Side-chain swaps in a minibinder against L-2-amino-thiazoline-4-carboxylic acid hydrolase

The target was L-2-amino-thiazoline-4-carboxylic acid hydrolase, with the sequence: MTDAPEITLEQLSGAYAMRAKFYMHMFDVLREEFGPEKTIELMGEATYRLGAEMGQKLKPHGPANIEALTEQFLAGIPCRDHLFAPELRKCDAEGMEIQFHRCPLKDNWEAAGREGEELEMLCRAAGAIDAGMFGAAGFTFKGETWKPGQTGCCRLIVEPGPVAVE

The starting minibinder was: QNYEGEEMLKDPNSQPYHLFKLLTEKQQEIAKKLFVRLFGEEAFYDEELLIKFLIFFLQMTGKMDEVKVVEN

The two are predicted to dock like this:
């Protein structure tokens, strides 16, 4: 895109920090009112919906064009190697698997002192975005977010979706 | 302070203008109101803060594929 505005890594990282702070404070407010399980459900629904909007652009590849899906998804991650360090483990007709070794949201939550189960809950709430994205594109999402004791971050697992029969 | 509040958002030579222009008119109004609520009107003179906020807003509205990240 010859007309796309340019931004720096520092500016992008600042935006991620702002987003991480918003999620963290929203989690705290909702948890105080509704407890942790309802909070993850509500925040996860919101991030799922954001993902579904983003996934509209991936619909031409659904339900089974895993190669094209993977190519477009990875190309769309700004500064992917620096901020997310993705490792493509599988990309064939049966599925896609990507292991992220970093996440700027998780990095910021860790810097703010979040750890253990609380960090896992934040990752789950934010990670629902991927289910929304790949689901809206017509695929089956089976990814997992970070858990205590693991290095790295989220693992995306995407398989072909159901064939439309109607 | 050298400028009226929203002046960078109207200046085609500014980086904030080009990020802001990616938003719909409705989104532009929401973004300005949210920015003022979070940071105050005087913050419109802080170009880097405004840029970071606009990128955050593009993230939250699913429009990050409309920008290009350049290496430092």
């Amino acid at each position: 895109m010859t007309d796309a505005p340019e931004i720096t890594l520092e500016q992008l990282s600042g935006a991620y920090a702002m987003r991480a702070k918003f999620y963290m404070h929203m989690f705290d407010v909702l948890r105080e009112e509704f407890g942790p399980e309802k909070t993850i459900e509500l925040m996860g629904e919101a991030t799922y919906r954001l993902g579904a909007e983003m996934g509209q652009k991936l619909k031409p590849h659904g339900p089974a064009n895993i190669e094209a899906l993977t190519e477009q998804f990875l190309a769309g991650i700004p500064c992917r190697d620096h901020l997310f360090a993705p490792e493509l483990r599988k990309c064939d007709a049966e599925g896609m698997e990507i292991q992220f070794h970093r996440c700027p949201l998780k990095d910021n939550w860790e810097a703010a002192g979040r750890e253990g189960e609380e960090l896992e809950m934040l990752c789950r709430a934010a990670g629902a975005i991927d289910a929304g994205m790949f689901g809206a594109a017509g695929f089956t999402f089976k990814g997992e977010t970070w858990k205590p004791g693991q290095t790295g971050c989220c693992r995306l697992i995407v398989e072909p979706g159901p064939v439309a029969v109607e | 302070q050298n400028y009226e509040g929203e002046e960078m958002l109207k200046d085609p030579n500014s980086q904030p203008y080009h990020l802001f222009k990616l938003l719909t008119e409705k989104q532009q109004e929401i973004a300005k109101k949210l920015f003022v609520r979070l940071f105050g009107e005087e913050a419109f003179y802080d170009e880097e803060l405004l840029i970071k906020f606009l990128i955050f807003f593009l993230q939250m509205t699913g429009k990050m594929d409309e920008v290009k990240v350049v290496e430092n």

All structures and binding outcomes described here were predicted by computer, and none was measured.

Round 1. L49V and F56M altered the binder's fifth helix, where L49 grazed target M18 and F56 lay against target A15, M18 and R19. The swaps had no appreciable effect on predicted binding, so the starting design remained the parent sequence, the best design so far. M56 kept M18 and R19 but lost A15, and V49 still grazed M18. A flexible hydrophobic chain could apparently do much of the ring's work.

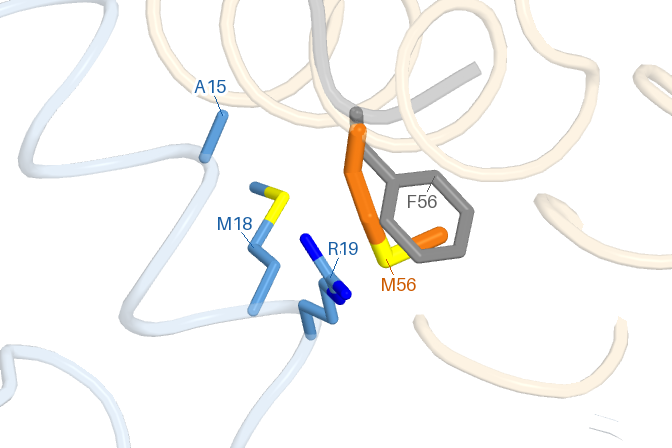
F56M beside target A15, M18 and R19, with the old side chain gray, the new one orange and target residues blue. In every panel, a dashed line is a polar contact in that particular model; a bond that most other predictions lack is treated as absent in the text.

Round 2. Q59D replaced a fifth-helix glutamine resting on target Y16, and N72L replaced the terminal residue, which had no stable contact. The variant was predicted to bind about as strongly as the parent sequence and was set aside. D59 formed a salt bridge with target R19, and L72 reached target L9. Lost packing on target Y16, I7, L12 and K57 may have offset these additions.

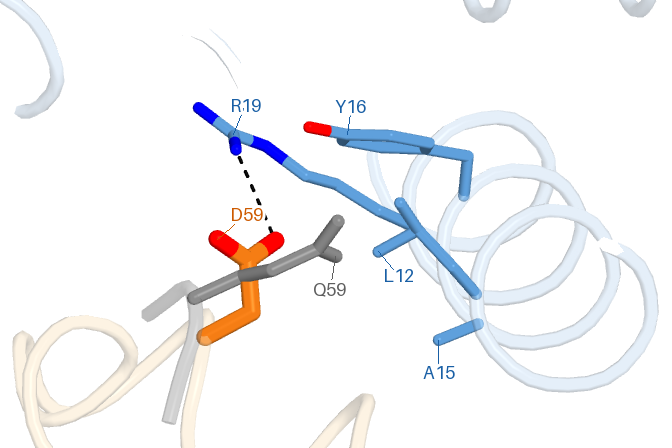
Q59D with target L12, A15, Y16 and R19.

Round 3. I51V and K52E changed adjacent fifth-helix residues, both touching target Q11, with K52 also on target G14. Introduced into the parent sequence, they produced a gain in predicted binding and were carried forward. V51 retained Q11, whereas E52 kept only G14. No new contact explained the gain, although the reversed charge may have better suited nearby target arginine.

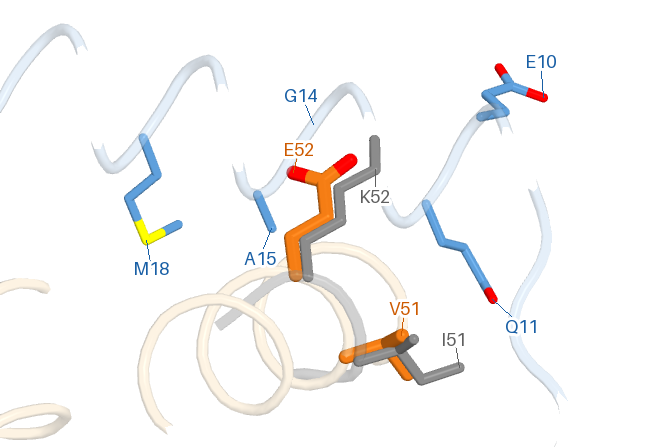
K52E and I51V with target E10, Q11, G14, A15 and M18.

Round 4. H18W enlarged a second-helix residue lying on target P5, and F56R replaced the ring on target M18 and R19. Against the parent sequence, the prediction was far worse, and the pair was rejected. The complex could not be modelled reliably. Arginine beside target R19 could have caused repulsion, but the bulky tryptophan might equally have been responsible.

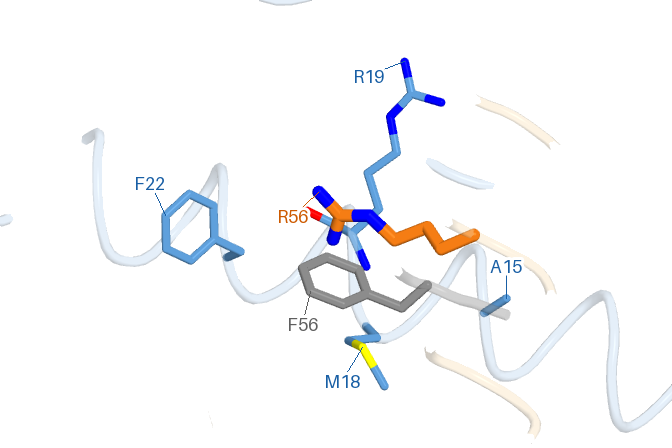
F56R with target A15, M18, R19 and F22.

Round 5. M8Y changed a first-helix residue with no lasting target contact, while Q59M replaced the glutamine on target Y16. With these swaps, the modelled association improved, and the variant became the parent sequence. Y8 stayed clear of the target, but M59 spanned target A15, Y16 and the aliphatic stem of R19. This broader nonpolar packing was the likelier cause, although the swaps were not tested separately.

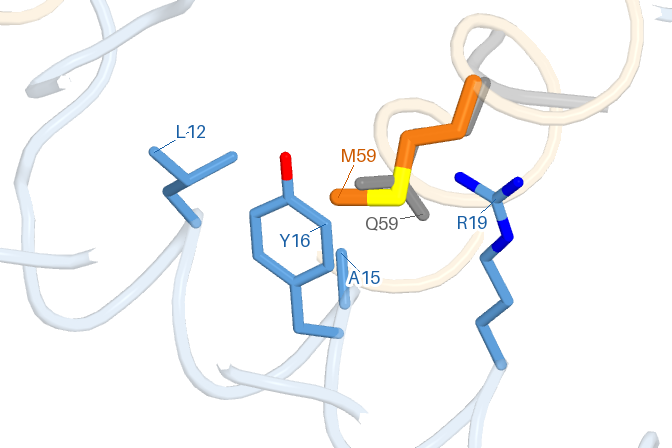
Q59M with target L12, A15, Y16 and R19.

Round 6. K68Y and V70L lay in the binder's strand, where K68 made backbone hydrogen bonds to target P5 and I7, V70 bonded likewise to I7, and both side chains touched target E6. Predicted affinity held steady, and the parent sequence stood. All these contacts survived, presumably because strand pairing relies on main-chain atoms.

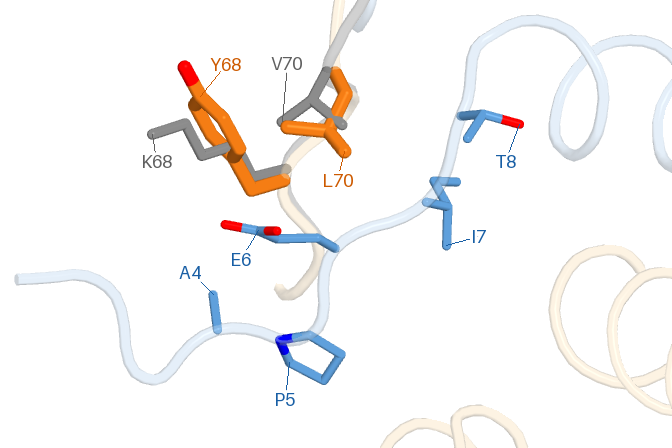
K68Y and V70L with target A4, P5, E6, I7 and T8.

Round 7. G62Y and V67G altered the loop preceding that strand, where the G62 backbone hydrogen-bonded to target K57 and V67 rested on target I7. The swaps greatly weakened predicted binding and were discarded. No dependable binding arrangement emerged. Glycine permits backbone angles that tyrosine disfavors, and removing valine takes away hydrophobic cover, so either swap could have unsettled the loop.

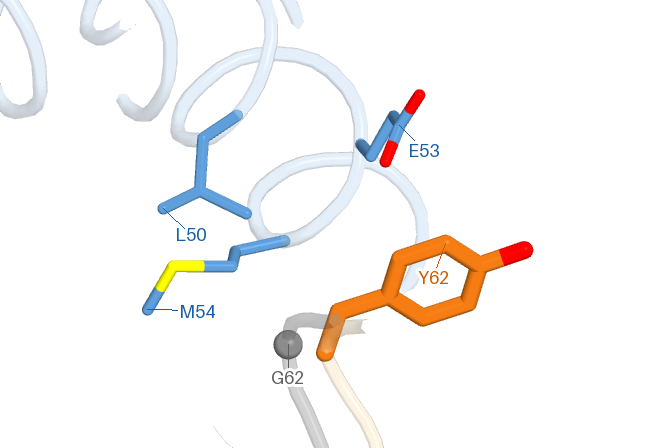
G62Y with target L50, E53 and M54.

Round 8. F53N replaced a fifth-helix ring on target M18, and G62Q replaced the glycine bonded to target K57. The variant was expected to bind far less strongly than the parent sequence and was dropped. Q62 instead hydrogen-bonded to target E53 and the backbone of target M54. N53 still touched M18, but binder F39 lost M18 and binder M60 lost target Y23. The new polar contacts probably could not repay a distorted loop or poorer hydrophobic packing.

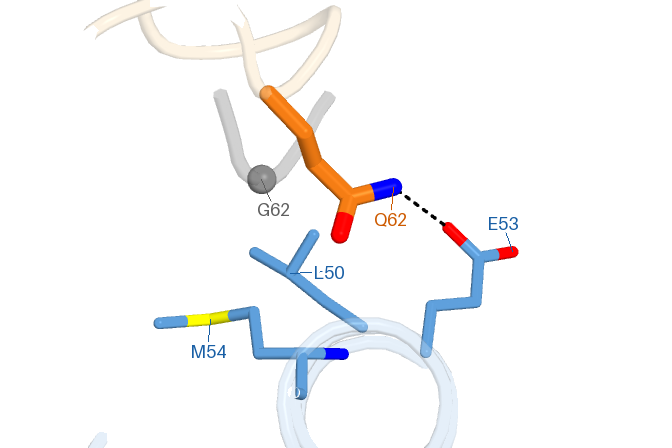
G62Q with target L50, E53 and M54.

Round 9. F53L changed the same ring on target M18, and V70I changed the strand residue against target E6 and I7. Together they produced a loss in predicted binding and were not retained. I70 added contacts with target T8 and L9, and binder E71 reached target H82. L53 kept M18, yet binder F39 again lost it, suggesting that the F53 ring helped organize this hydrophobic cluster.

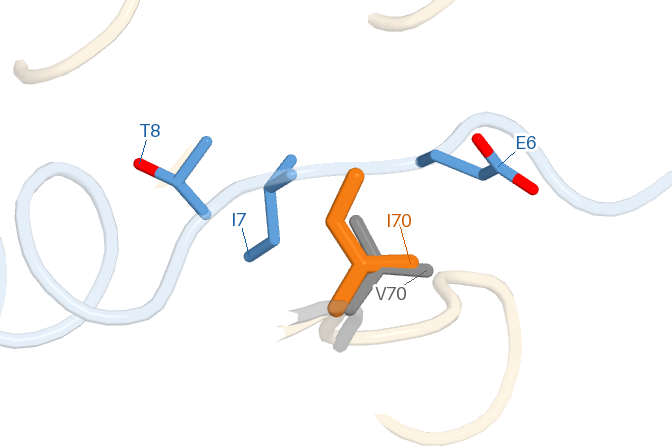
V70I with target E6, I7 and T8.

Round 10. M59L replaced the methionine across target A15, Y16 and R19, and K68L replaced the strand lysine beside target E6. The computed outcome was worse than for the parent sequence, which was kept. L68 preserved the strand contacts, whereas L59 no longer touched R19. Branched leucine may have lacked methionine's reach, although losing the lysine's charge near E6 could also have contributed.

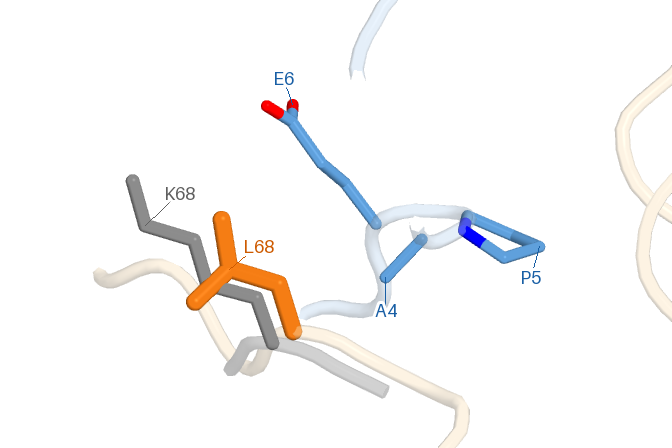
K68L with target A4, P5 and E6.

Round 11. L22F enlarged a second-helix residue on target P5, and I55L reshaped a fifth-helix residue against target I7, Q11 and A15. The predicted association deteriorated, and neither swap was adopted. F22 of the binder stayed on P5, but L55 lost A15, and binder L19 shifted from I7 to P5. These closely packed sites appeared sensitive to shape as well as hydrophobicity.

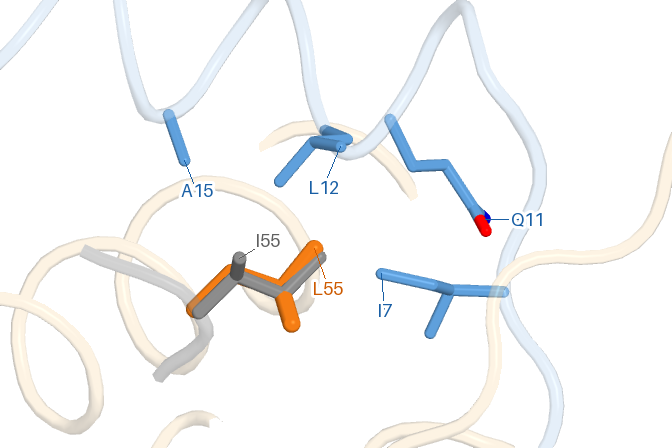
I55L with target I7, Q11, L12 and A15.

Round 12. L22S and F56N put small polar residues in place of the leucine on target P5 and the ring on target M18 and R19. Predicted affinity declined sharply, leaving the parent sequence unchanged. S22 made no persistent contact, while N56 touched target A15 and hydrogen-bonded to its backbone but lost M18 and R19. Hydrogen bonding was probably a poor exchange for buried nonpolar surface.

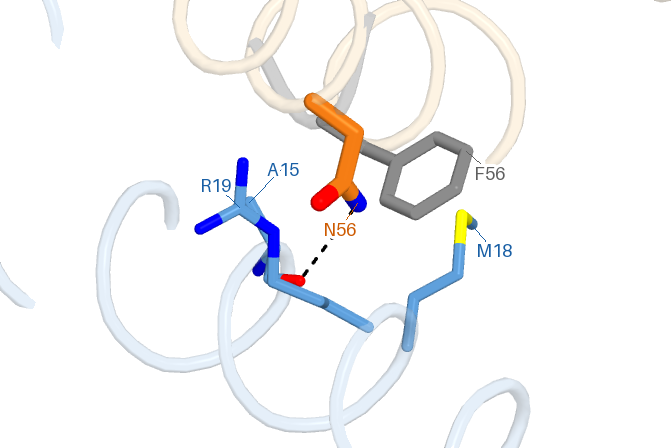
F56N with target A15, M18 and R19.

Round 13. K63D and V67M changed the binder's loop, where K63 had no regular contact and V67 lay on target I7. They weakened predicted binding and were rejected. D63 remained free and M67 kept I7, but binder V69 lost target L12. The longer side chain may have displaced the strand, though the contacts left the cause uncertain.

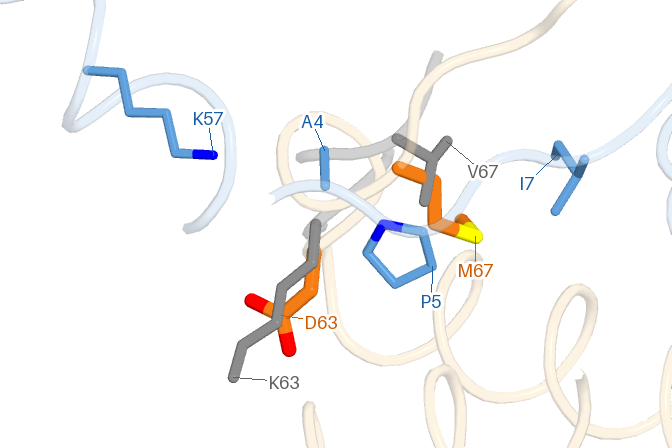
V67M and K63D with target A4, P5, I7 and K57.

Round 14. L38F in the third helix and T61N in the fifth replaced residues without consistent target contacts. The variant was predicted to bind more strongly than the parent sequence and took its place. F38 reached target F22, whereas N61 made no stable contact. The new aromatic packing plausibly extended the hydrophobic patch around target M18, although an indirect contribution from N61 could not be excluded.

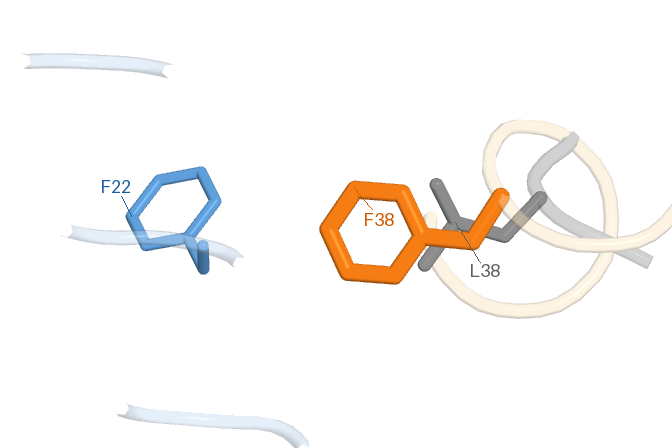
L38F with target F22.

Round 15. K10Q changed a first-helix residue that did not engage the target, and E66K changed a loop residue brushing target A4 and P5. They produced no net change in predicted binding and were not kept. Contacts stayed as before, suggesting that charge mattered little at these peripheral sites.

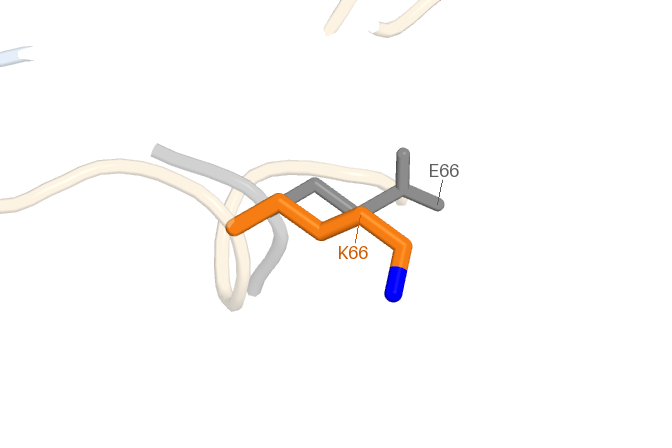
E66K, with no target residue close enough to be drawn.

Round 16. L22S, replacing the leucine on target P5, was paired with F56W, at the ring then covering target A15, M18 and R19. The prediction was far worse than for the parent sequence, and the variant was discarded. W56 preserved the ring's contacts, but S22 left P5, binder H18 and L19 lost target P5 and I7, and binder M60 lost target L50. The second helix seemed to need its leucine, though crowding by tryptophan remained possible.

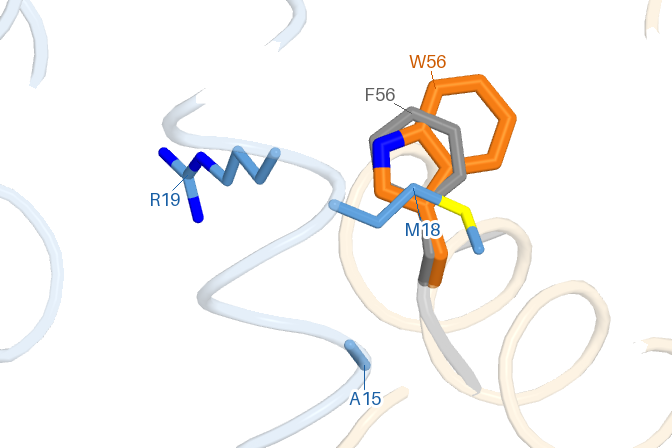
F56W with target A15, M18 and R19.

Round 17. Q15K replaced a second-helix glutamine hydrogen-bonded to target Q11 and the backbone of target E6, and F53K replaced the ring on target M18. The modelled association deteriorated, and the parent sequence was retained. K15 merely skimmed target E6, T8 and Q11, while K53 kept M18 and binder F56 lost target A15. Both the missing amide hydrogen bonds and a charge in the hydrophobic cluster were plausible costs.

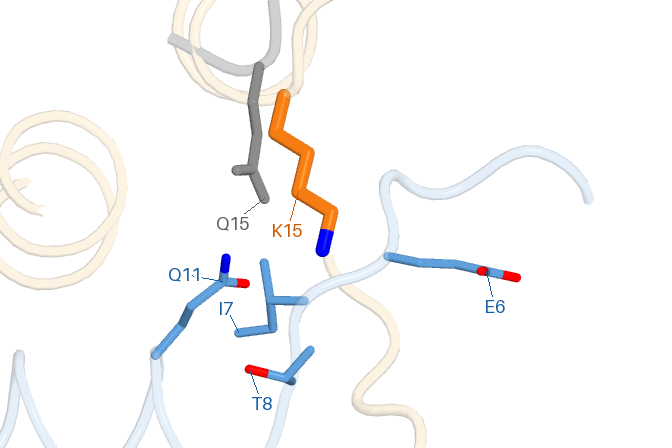
Q15K with target E6, I7, T8 and Q11.

Round 18. H18M replaced the histidine on target P5, and V70I again changed the strand residue against target E6 and I7. Predicted affinity held steady, so the swaps were not adopted. Both positions kept their contacts, and binder E71 reached target C79. This tolerance of V70I pointed to F53L as the likelier liability in round 9.

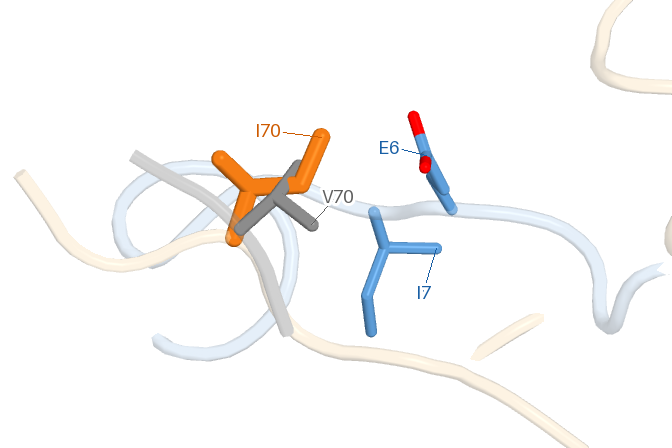
V70I with target E6 and I7.

The best design came from round 14 and carried M8Y, L38F, I51V, K52E, Q59M and T61N. It was predicted to bind far better than the starting design, with a confidently modelled interface. Its sequence was: QNYEGEEYLKDPNSQPYHLFKLLTEKQQEIAKKLFVRFFGEEAFYDEELLVEFLIFFLMMNGKMDEVKVVEN

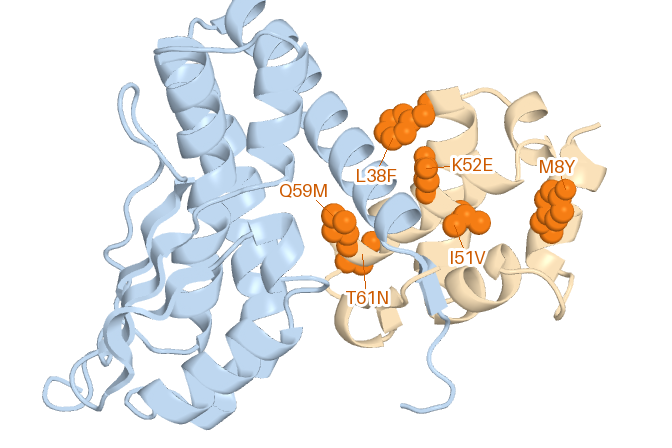
The final complex, with the target pale blue, the binder pale orange and side chains differing from the start shown as orange spheres.

Overall, the predictions favored hydrophobic coverage of the target helix running from Q11 to F22. On the binder, this meant isoleucine at 55, a long flexible methionine at 59, and phenylalanines at 38, 39, 53 and 56, with methionine tolerated at 56. V51 and E52 were favored together at the edge of this surface. Along target P5 to I7, the preferred binder kept the amide of Q15, the nonpolar L19, L22 and V67, and backbone pairing through positions 68 and 70, where side chains had some latitude. G62 and D65 held target K57.

Because swaps came in pairs, individual liabilities remained inferences. The predictions nevertheless argued against replacing binder G62 or F53, placing polar residues at 22 or 56, and changing the size or shape of V67 or I55. Added salt bridges and hydrogen bonds brought no predicted benefit when nonpolar packing was lost alongside them.